# Shaping a nanobody against a RelE/ParE family toxin

An aspartate stood out at the binding site, a charged residue on strands otherwise lined with isoleucines and a phenylalanine. The target was a type II toxin-antitoxin system RelE/ParE family toxin from the Bacteroidota/Chlorobiota group, and the binder was a nanobody. Every structure and binding outcome described here was computed, not measured.

Target sequence: MKHVGVDQYWQRHDRLSPAIRKLVEHNFSVIKEYPNHPLLRLKKIDGIWSMRIGSRHRALAIEDGDTIIWFWIGTYRQYLKFIH

Starting nanobody: QVQLVESGGGLVQAGGSLRLSCAASGRSIITFDIGWFRQAPGKEREIVGAIRSVLDETYYADSVRGRVTISRDYAQNTVYLQMNSLKPEDTAVYYCAARKFSLSLTSWDESTFDYWGQGTQVTVSS

In silico complex, binder last:
Amino acid sequence: MKHVGVDQYWQRHDRLSPAIRKLVEHNFSVIKEYPNHPLLRLKKIDGIWSMRIGSRHRALAIEDGDTIIWFWIGTYRQYLKFIH
Amino acid sequence: QVQLVESGGGLVQAGGSLRLSCAASGRSIITFDIGWFRQAPGKEREIVGAIRSVLDETYYADSVRGRVTISRDYAQNTVYLQMNSLKPEDTAVYYCAARKFSLSLTSWDESTFDYWGQGTQVTVSS
């Protein structure tokens, strides 16, 4: 399983605080070794994967064959506005 | 797996505006690219514009650039084509089409679209 971030993901990622970016880095290291780790809180709704980043952030992805395409990251409140 | 139904077509005078809707059912369109195509009598079907899945990337054909806007409403599972400054040359049957998102798809050829609506007629009178 390959993970790829598209440009709009990295633009949002790079504006996050250093503390949140460290959590992102940690979670991606975990998902590569333990893709079903319960603290990642991975779930799929309407074809969109959601991964928890700390208590207040989410990262979103879609599948393209064997590749997971990360297209968005932000706060939980921003996530709720995105899906509505 | 996804069903598409266009609506909002009709007769409009040149210079007028019209908004077409593409209502999807069966699956959420969030993971699909959506394209708007049109076919005038005696002509081949051509792309009007498209929107790329969750990437807020849009494409517009030169013939309509500056006059149309594609938007979407995930809650209603619907994509819209707003057309302004309409010309008699815009007279056609308009179709929405969908294809599953993939980074490997680099063109908007109609042959890459798997799901098609039945079309809605737009007629622009002089």

Residues were numbered sequentially along each chain, without an antibody numbering scheme. In the starting model, the binder's CDR1 loop lay against target Asp46, Gly47 and Ile48, CDR2 met Gln8 and Phe71, and CDR3 reached Ile62, Asp64 and Ile69. Each variant was made from the working design, the best so far, and compared with it.

## 1. p.Ser28Phe, p.Ser53Val and p.Leu103Phe

With p.Ser28Phe, p.Ser53Val and p.Leu103Phe, the binder was predicted to bind the target better. In CDR1, Phe28 kept the serine's contact with target Asp46 and also reached Ile48. In CDR2, residue 53 traded a faint contact with target Ile62 for one with Gln8. In CDR3, Phe103 retained the backbone hydrogen bond to target Asp64 and the packing on Ile69. Added hydrophobic contact plausibly helped, although no mutation was isolated. All three entered the working design.

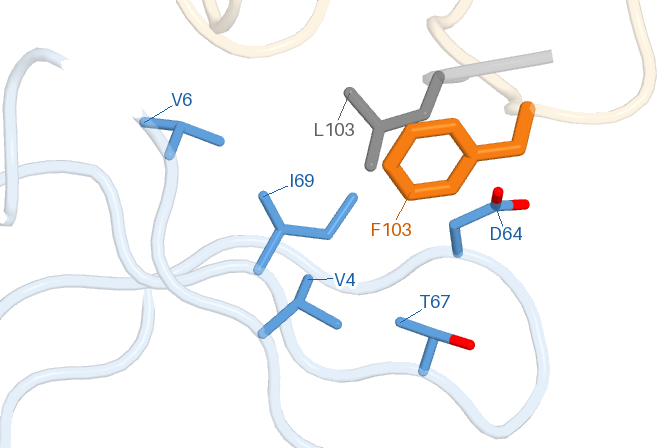
Binder p.Leu103Phe near target Val6, Asp64 and Ile69, with the old side chain gray, the new one orange and target residues blue. The close-ups each come from a single predicted structure, whose polar contacts are dashed; the text goes by what most predictions agree on, which may be fewer bonds.

## 2. p.Ile30Trp and p.Phe103His

Introducing p.Ile30Trp and p.Phe103His greatly lowered the predicted affinity. Like the isoleucine, Trp30 touched target Ile48 and Phe71, and it added Leu60 and Phe82, but binder Phe28 lost Ile48. His103 gained a hydrogen bond to target Asp64 while giving up Ile69, and binder Arg27 formed a salt bridge with Asp46. The new contacts apparently did not repay the disturbed hydrophobic packing, and the pair was discarded.

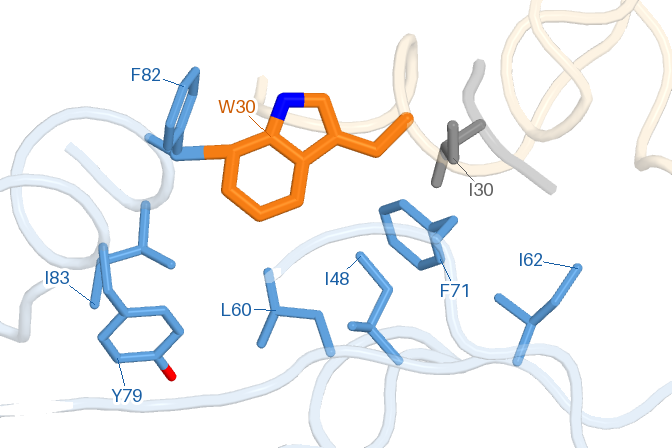
Binder p.Ile30Trp among target Ile48, Leu60, Phe71 and Phe82.

## 3. p.Leu55Met and p.Ser102Lys

Introducing p.Leu55Met and p.Ser102Lys was expected to lower binding. Met55 in CDR2 rested on target Val6, as leucine had. Lys102 in CDR3 replaced the serine's hydrogen bond to target Asp64 with simple packing, forming no salt bridge despite the opposite charges. That lost bond was a possible cause, and neither mutation was kept.

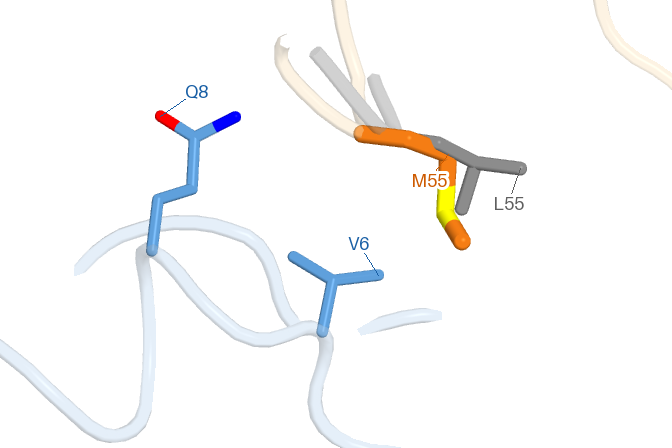
Binder p.Leu55Met beside target Val6 and Gln8.

## 4. p.Val54Phe

Variant p.Val54Phe had a much lower predicted affinity than the working design. Val54 in CDR2 had packed against target Ile62 and Phe71 while its backbone hydrogen-bonded to Gln8. With phenylalanine, no reliable complex emerged, suggesting that the ring did not fit where the compact valine sat. Valine stayed.

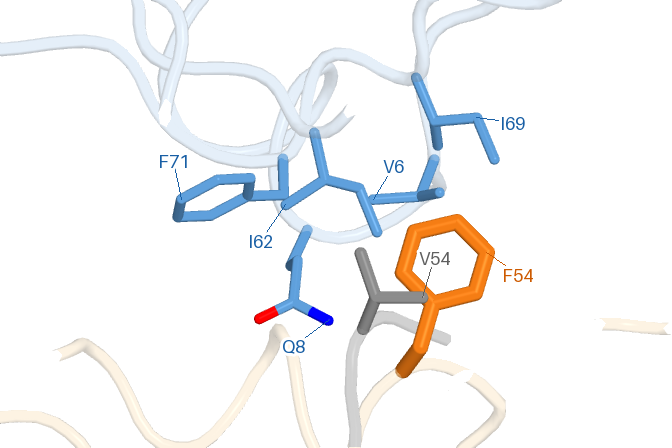
Binder p.Val54Phe near target Gln8, Ile62 and Phe71.

## 5. p.Leu55Glu and p.Phe103Leu

When p.Leu55Glu and p.Phe103Leu were made, predicted binding went down sharply. The binder could not be placed with confidence. Leu55 had covered target Val6, and Phe103 had lain on Ile69. Since leucine at 103 had been workable in the starting design, suspicion fell more on the charged glutamate facing a nonpolar valine. Both mutations were dropped.

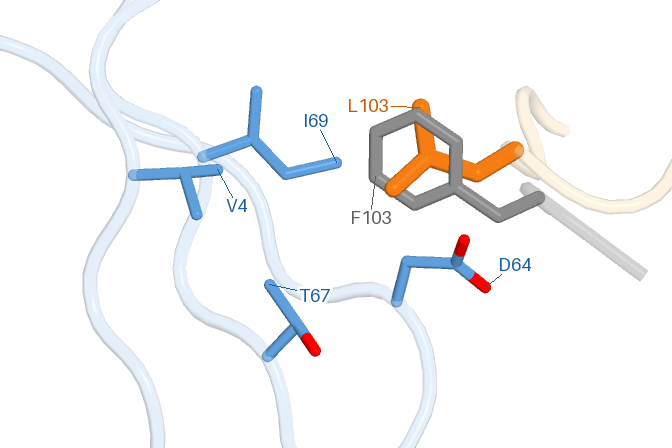
Binder p.Phe103Leu near target Asp64, Thr67 and Ile69.

## 6. p.Thr31Ser and p.Phe101Tyr

For the variant with p.Thr31Ser and p.Phe101Tyr, binding was expected to be far weaker than the working design's. Thr31 in CDR1 had only grazed target Asp46, Gly47, Ile48 and Ile62, while Phe101 in CDR3 had packed on Ile62 and Ile69. Removing a methyl group and adding a hydroxyl both made this face more polar, perhaps explaining why no convincing binding mode remained. Neither was retained.

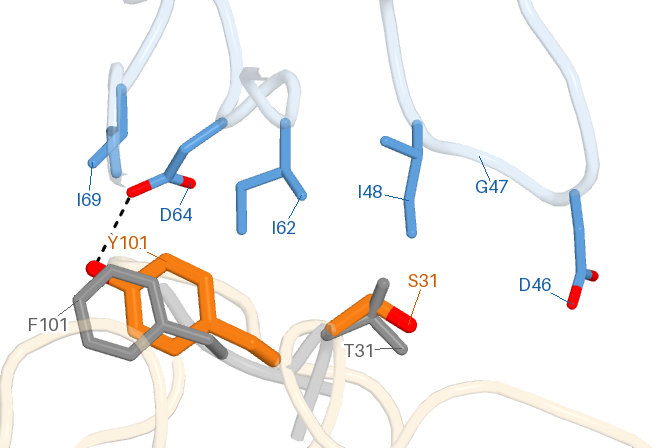
Binder p.Phe101Tyr and p.Thr31Ser near target Ile48, Ile62 and Ile69.

## 7. p.Arg27Leu, p.Thr31Phe and p.Leu55Phe

With p.Arg27Leu, p.Thr31Phe and p.Leu55Phe, the binder was predicted to bind far worse. Arg27 and Thr31 in CDR1 had brushed target Asp46 and Gly47, and Leu55 had met Val6. The variant had no dependable modelled position. Crowding by the rings or loss of a positive charge near Asp46 could have been responsible, and all three were set aside.

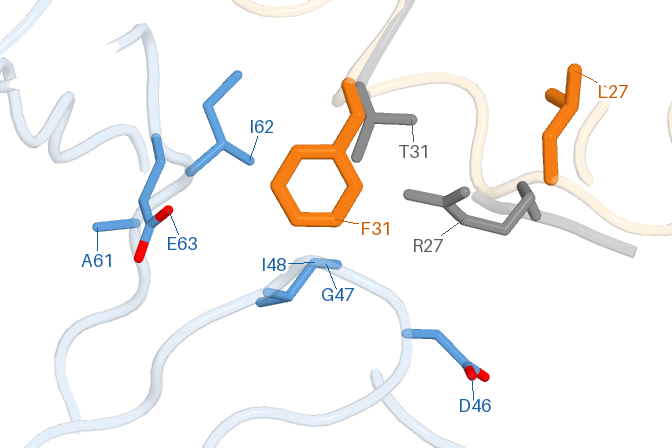
Binder p.Thr31Phe and p.Arg27Leu, laid onto the earlier design's pose, near target Asp46, Gly47 and Ile62.

## 8. p.Phe28Tyr and p.Ser104Val

Introducing p.Phe28Tyr and p.Ser104Val lowered the predicted affinity. Tyr28 preserved the packing on target Asp46 and Ile48, and it both touched Ile83 and hydrogen-bonded to its backbone. Val104 in CDR3 lost the serine's slight contact with target Asp64. These contacts did not readily explain the decline, and the working design was unchanged.

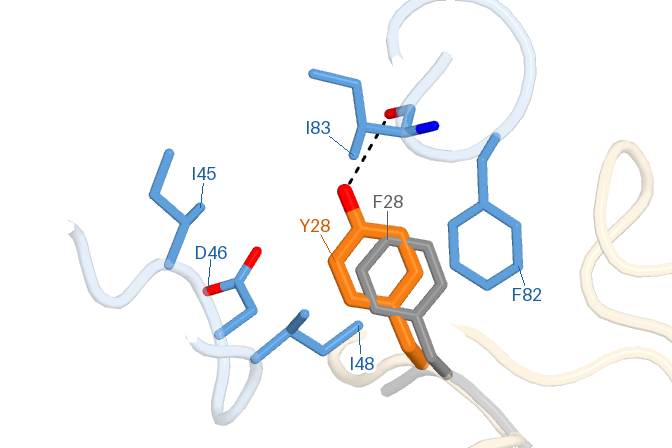
Binder p.Phe28Tyr beside target Asp46, Ile48 and Ile83.

## 9. p.Thr31Leu

Introducing p.Thr31Leu was predicted to raise binding greatly. Where threonine had skimmed the surface, Leu31 packed against target Gly47 and Ile62, and binder Val53 gained a backbone hydrogen bond to Gln8. Glycine, having no side chain, leaves room for a neighbor. Leucine probably filled that room with greater reach than threonine or serine and without the rigid ring of phenylalanine. It joined the working design.

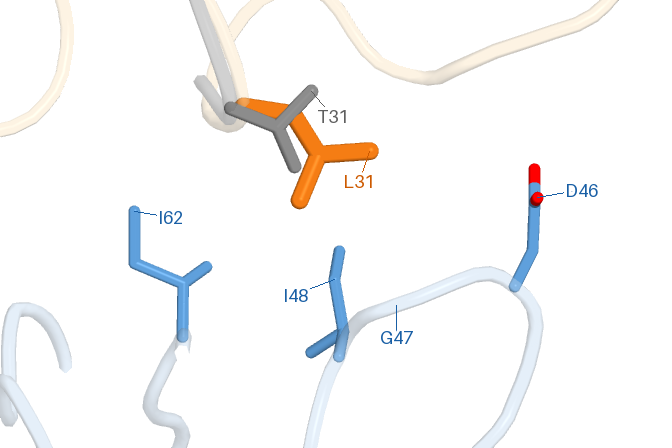
Binder p.Thr31Leu against target Gly47, Ile48 and Ile62.

## 10. p.Val53Tyr and p.Ser102Tyr

The variant with p.Val53Tyr and p.Ser102Tyr had a far lower predicted affinity than the working design. Both replaced residues had made hydrogen bonds, Val53 through its backbone to target Gln8 and Ser102 to target Asp64. The bulky rings may have disrupted these close approaches, as no trustworthy complex was obtained. Both were rejected.

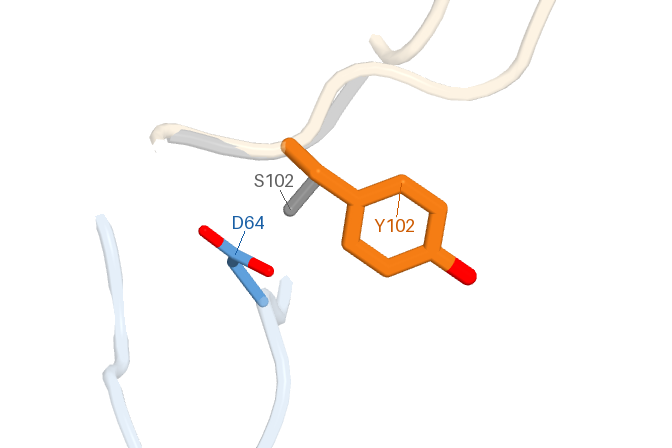
Binder p.Ser102Tyr, laid onto the earlier design's pose, beside target Asp64.

## 11. p.Ile30Val and p.Leu105Val

When p.Ile30Val and p.Leu105Val were made, predicted binding went up. Val30 kept target Phe71 but released Ile48, which binder Leu31 took up. Binder Asp56 began to pack on target Gln8, and framework Arg72 hydrogen-bonded to it. Residue 105 in CDR3 had no persistent target contact before or after. Trimming residue 30 may have let the loops settle, although an indirect effect of Val105 remained possible. Both were carried forward.

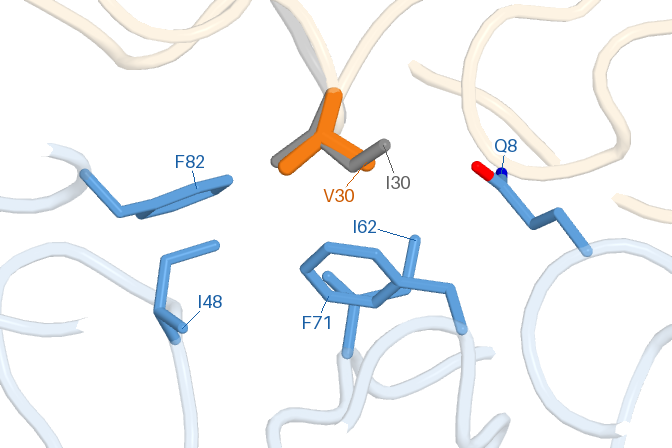
Binder p.Ile30Val near target Gln8, Ile48 and Phe71.

## 12. p.Phe28Trp, p.Val30Ala and p.Val54Gly

For the variant with p.Phe28Trp, p.Val30Ala and p.Val54Gly, much weaker binding was expected. Phe28 had covered target Asp46, Ile48 and Ile83, both valines had touched Phe71, and Val54 had also met Ile62. No credible arrangement was found. Shrinking the valines probably stripped away packing, while glycine could have loosened CDR2 and tryptophan crowded CDR1. None was adopted.

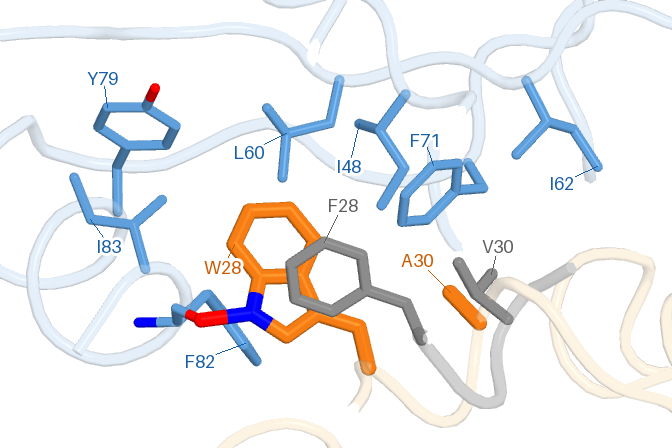
Binder p.Phe28Trp and p.Val30Ala near target Ile48, Phe71 and Ile83.

## 13. p.Ser102Asn

With p.Ser102Asn, the binder was predicted to bind far worse. The serine's hydrogen bond to target Asp64 gave way to a glancing contact, although binder Phe28 picked up target Phe82. Asparagine can donate hydrogen bonds, but its longer side chain apparently lacked the geometry for this one. Serine remained.

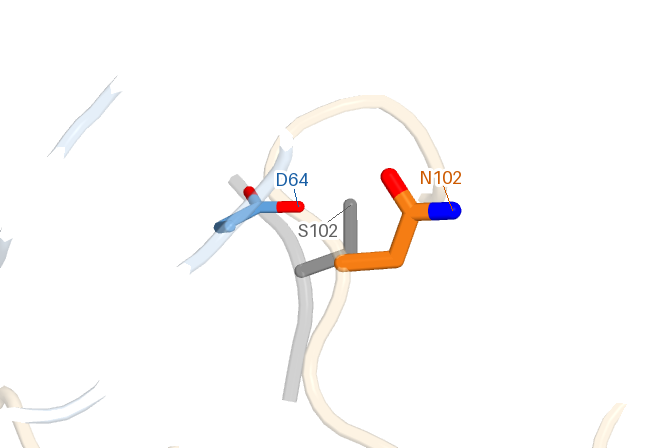
Binder p.Ser102Asn beside target Asp64.

## 14. p.Ser102Arg

Introducing p.Ser102Arg kept the predicted affinity about the same. Arg102 packed against target Asp64 without the serine's hydrogen bond. Elsewhere, binder Arg27 gained a salt bridge to target Asp46 and a hydrogen bond to the Ile83 backbone, and Phe28 reached Phe82, while framework Tyr74 lost target Phe71. The gains may have offset the losses, and the working design kept its serine.

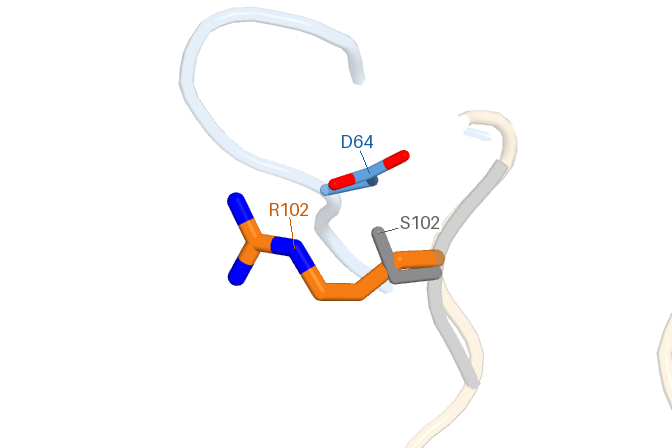
Binder p.Ser102Arg beside target Asp64.

## 15. p.Phe28Ile and p.Ser102Asn

Introducing p.Phe28Ile and p.Ser102Asn was expected to lower binding severely. Ile28 held target Ile48 and reached Phe82 but lost Asp46 and Ile83. Asn102 again scarcely met target Asp64, and binder Val53 and Asp56 lost their contacts with Gln8. Because asparagine alone had caused a large predicted drop, the isoleucine's share was unclear. Neither was kept.

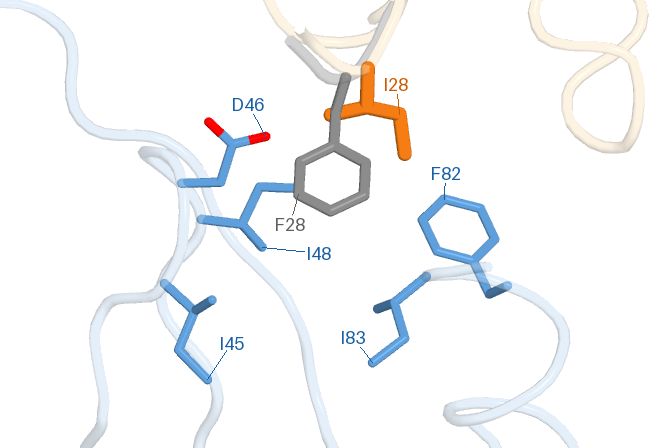
Binder p.Phe28Ile near target Asp46, Ile48, Phe82 and Ile83.

## 16. p.Phe28Tyr, p.Ser102Asp and p.Phe103Leu

The variant with p.Phe28Tyr, p.Ser102Asp and p.Phe103Leu had a lower predicted affinity than the working design. Tyr28 added target Phe82 and again bonded to the Ile83 backbone. However, Asp102 put a negative charge beside target Asp64, and Leu103 lost both Ile69 and the backbone hydrogen bond to Asp64. Repulsion and a loosened CDR3 probably outweighed the gains, and the variant was discarded.

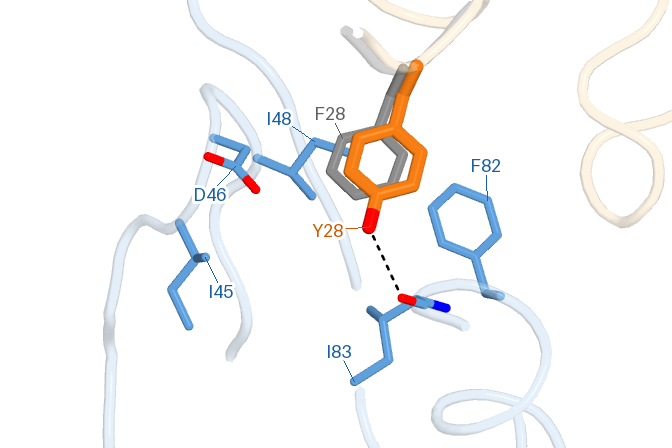
Binder p.Phe28Tyr among target Asp46, Ile48, Phe82 and Ile83.

## 17. p.Phe28Ile, p.Val30Ile and p.Ser102Phe

When p.Phe28Ile, p.Val30Ile and p.Ser102Phe were made, predicted binding fell steeply. Ile28 retained only target Ile48. Ile30 regained Ile48 alongside Phe71, but binder Leu31 lost Ile62, and Asp56 and Arg72 let go of target Gln8. Phe102, with no side-chain hydrogen-bond donor, only grazed target Asp64. Losses across the interface likely added up, and none of the mutations was retained.

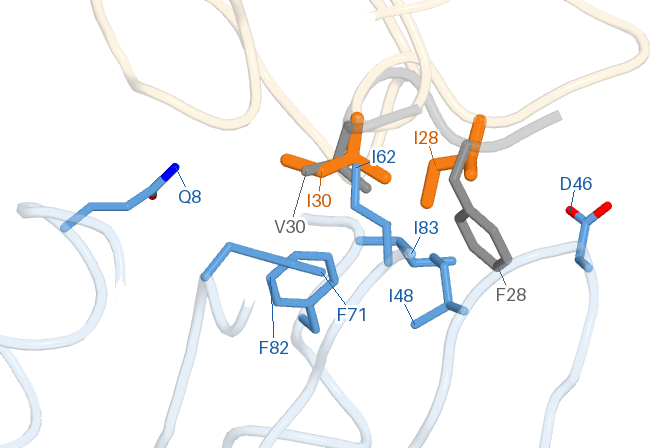
Binder p.Phe28Ile and p.Val30Ile near target Ile48, Phe71 and Ile83.

## The final design and its target

The best design was variant 11, which carried p.Ser28Phe, p.Ile30Val, p.Thr31Leu, p.Ser53Val, p.Leu103Phe and p.Leu105Val. It was predicted to bind far better than the starting nanobody, with a confidently modelled interface.

Final nanobody: QVQLVESGGGLVQAGGSLRLSCAASGRFIVLFDIGWFRQAPGKEREIVGAIRVVLDETYYADSVRGRVTISRDYAQNTVYLQMNSLKPEDTAVYYCAARKFSFSVTSWDESTFDYWGQGTQVTVSS

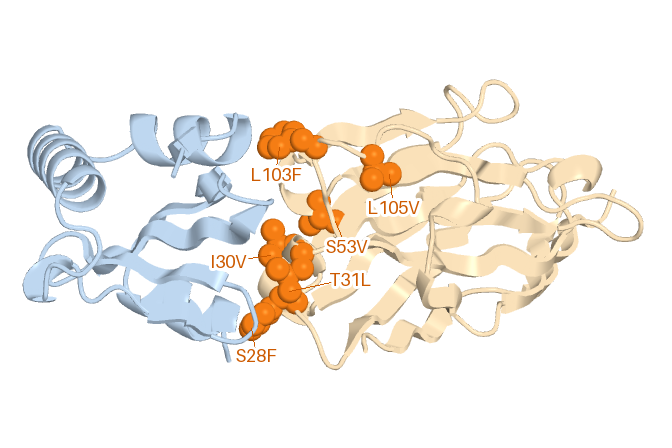
The whole final complex, with the target pale blue, the binder pale orange and side chains that differ from the start as orange spheres.

The predictions favored closely fitted hydrophobic side chains over the target's strands. Leucine at binder position 31, against target Gly47, Ile48 and Ile62, gave the clearest single gain. Around it, the preferred design had Phe28 on target Asp46, Ile48 and Ile83, valines at 30 and 54 on Phe71, Leu55 on Val6, and phenylalanines at 101 and 103 on Ile69. Many of these preferences rested on combined mutations and were less certain.

The models also favored polar anchors at two target residues. Gln8 hydrogen-bonded to the backbone of binder Val53 and Val54 and to framework Arg72 and Tyr74. Asp64 bonded to Ser102 and the backbone of Phe103, and only arginine matched serine at 102.

The predictions disfavored an aromatic ring at binder position 54 and asparagine at 102. More tentatively, they argued against rings at 30, 31, 53 and 102, negative charge at 55 or 102, and added polarity that came at the expense of packing on the target's isoleucines.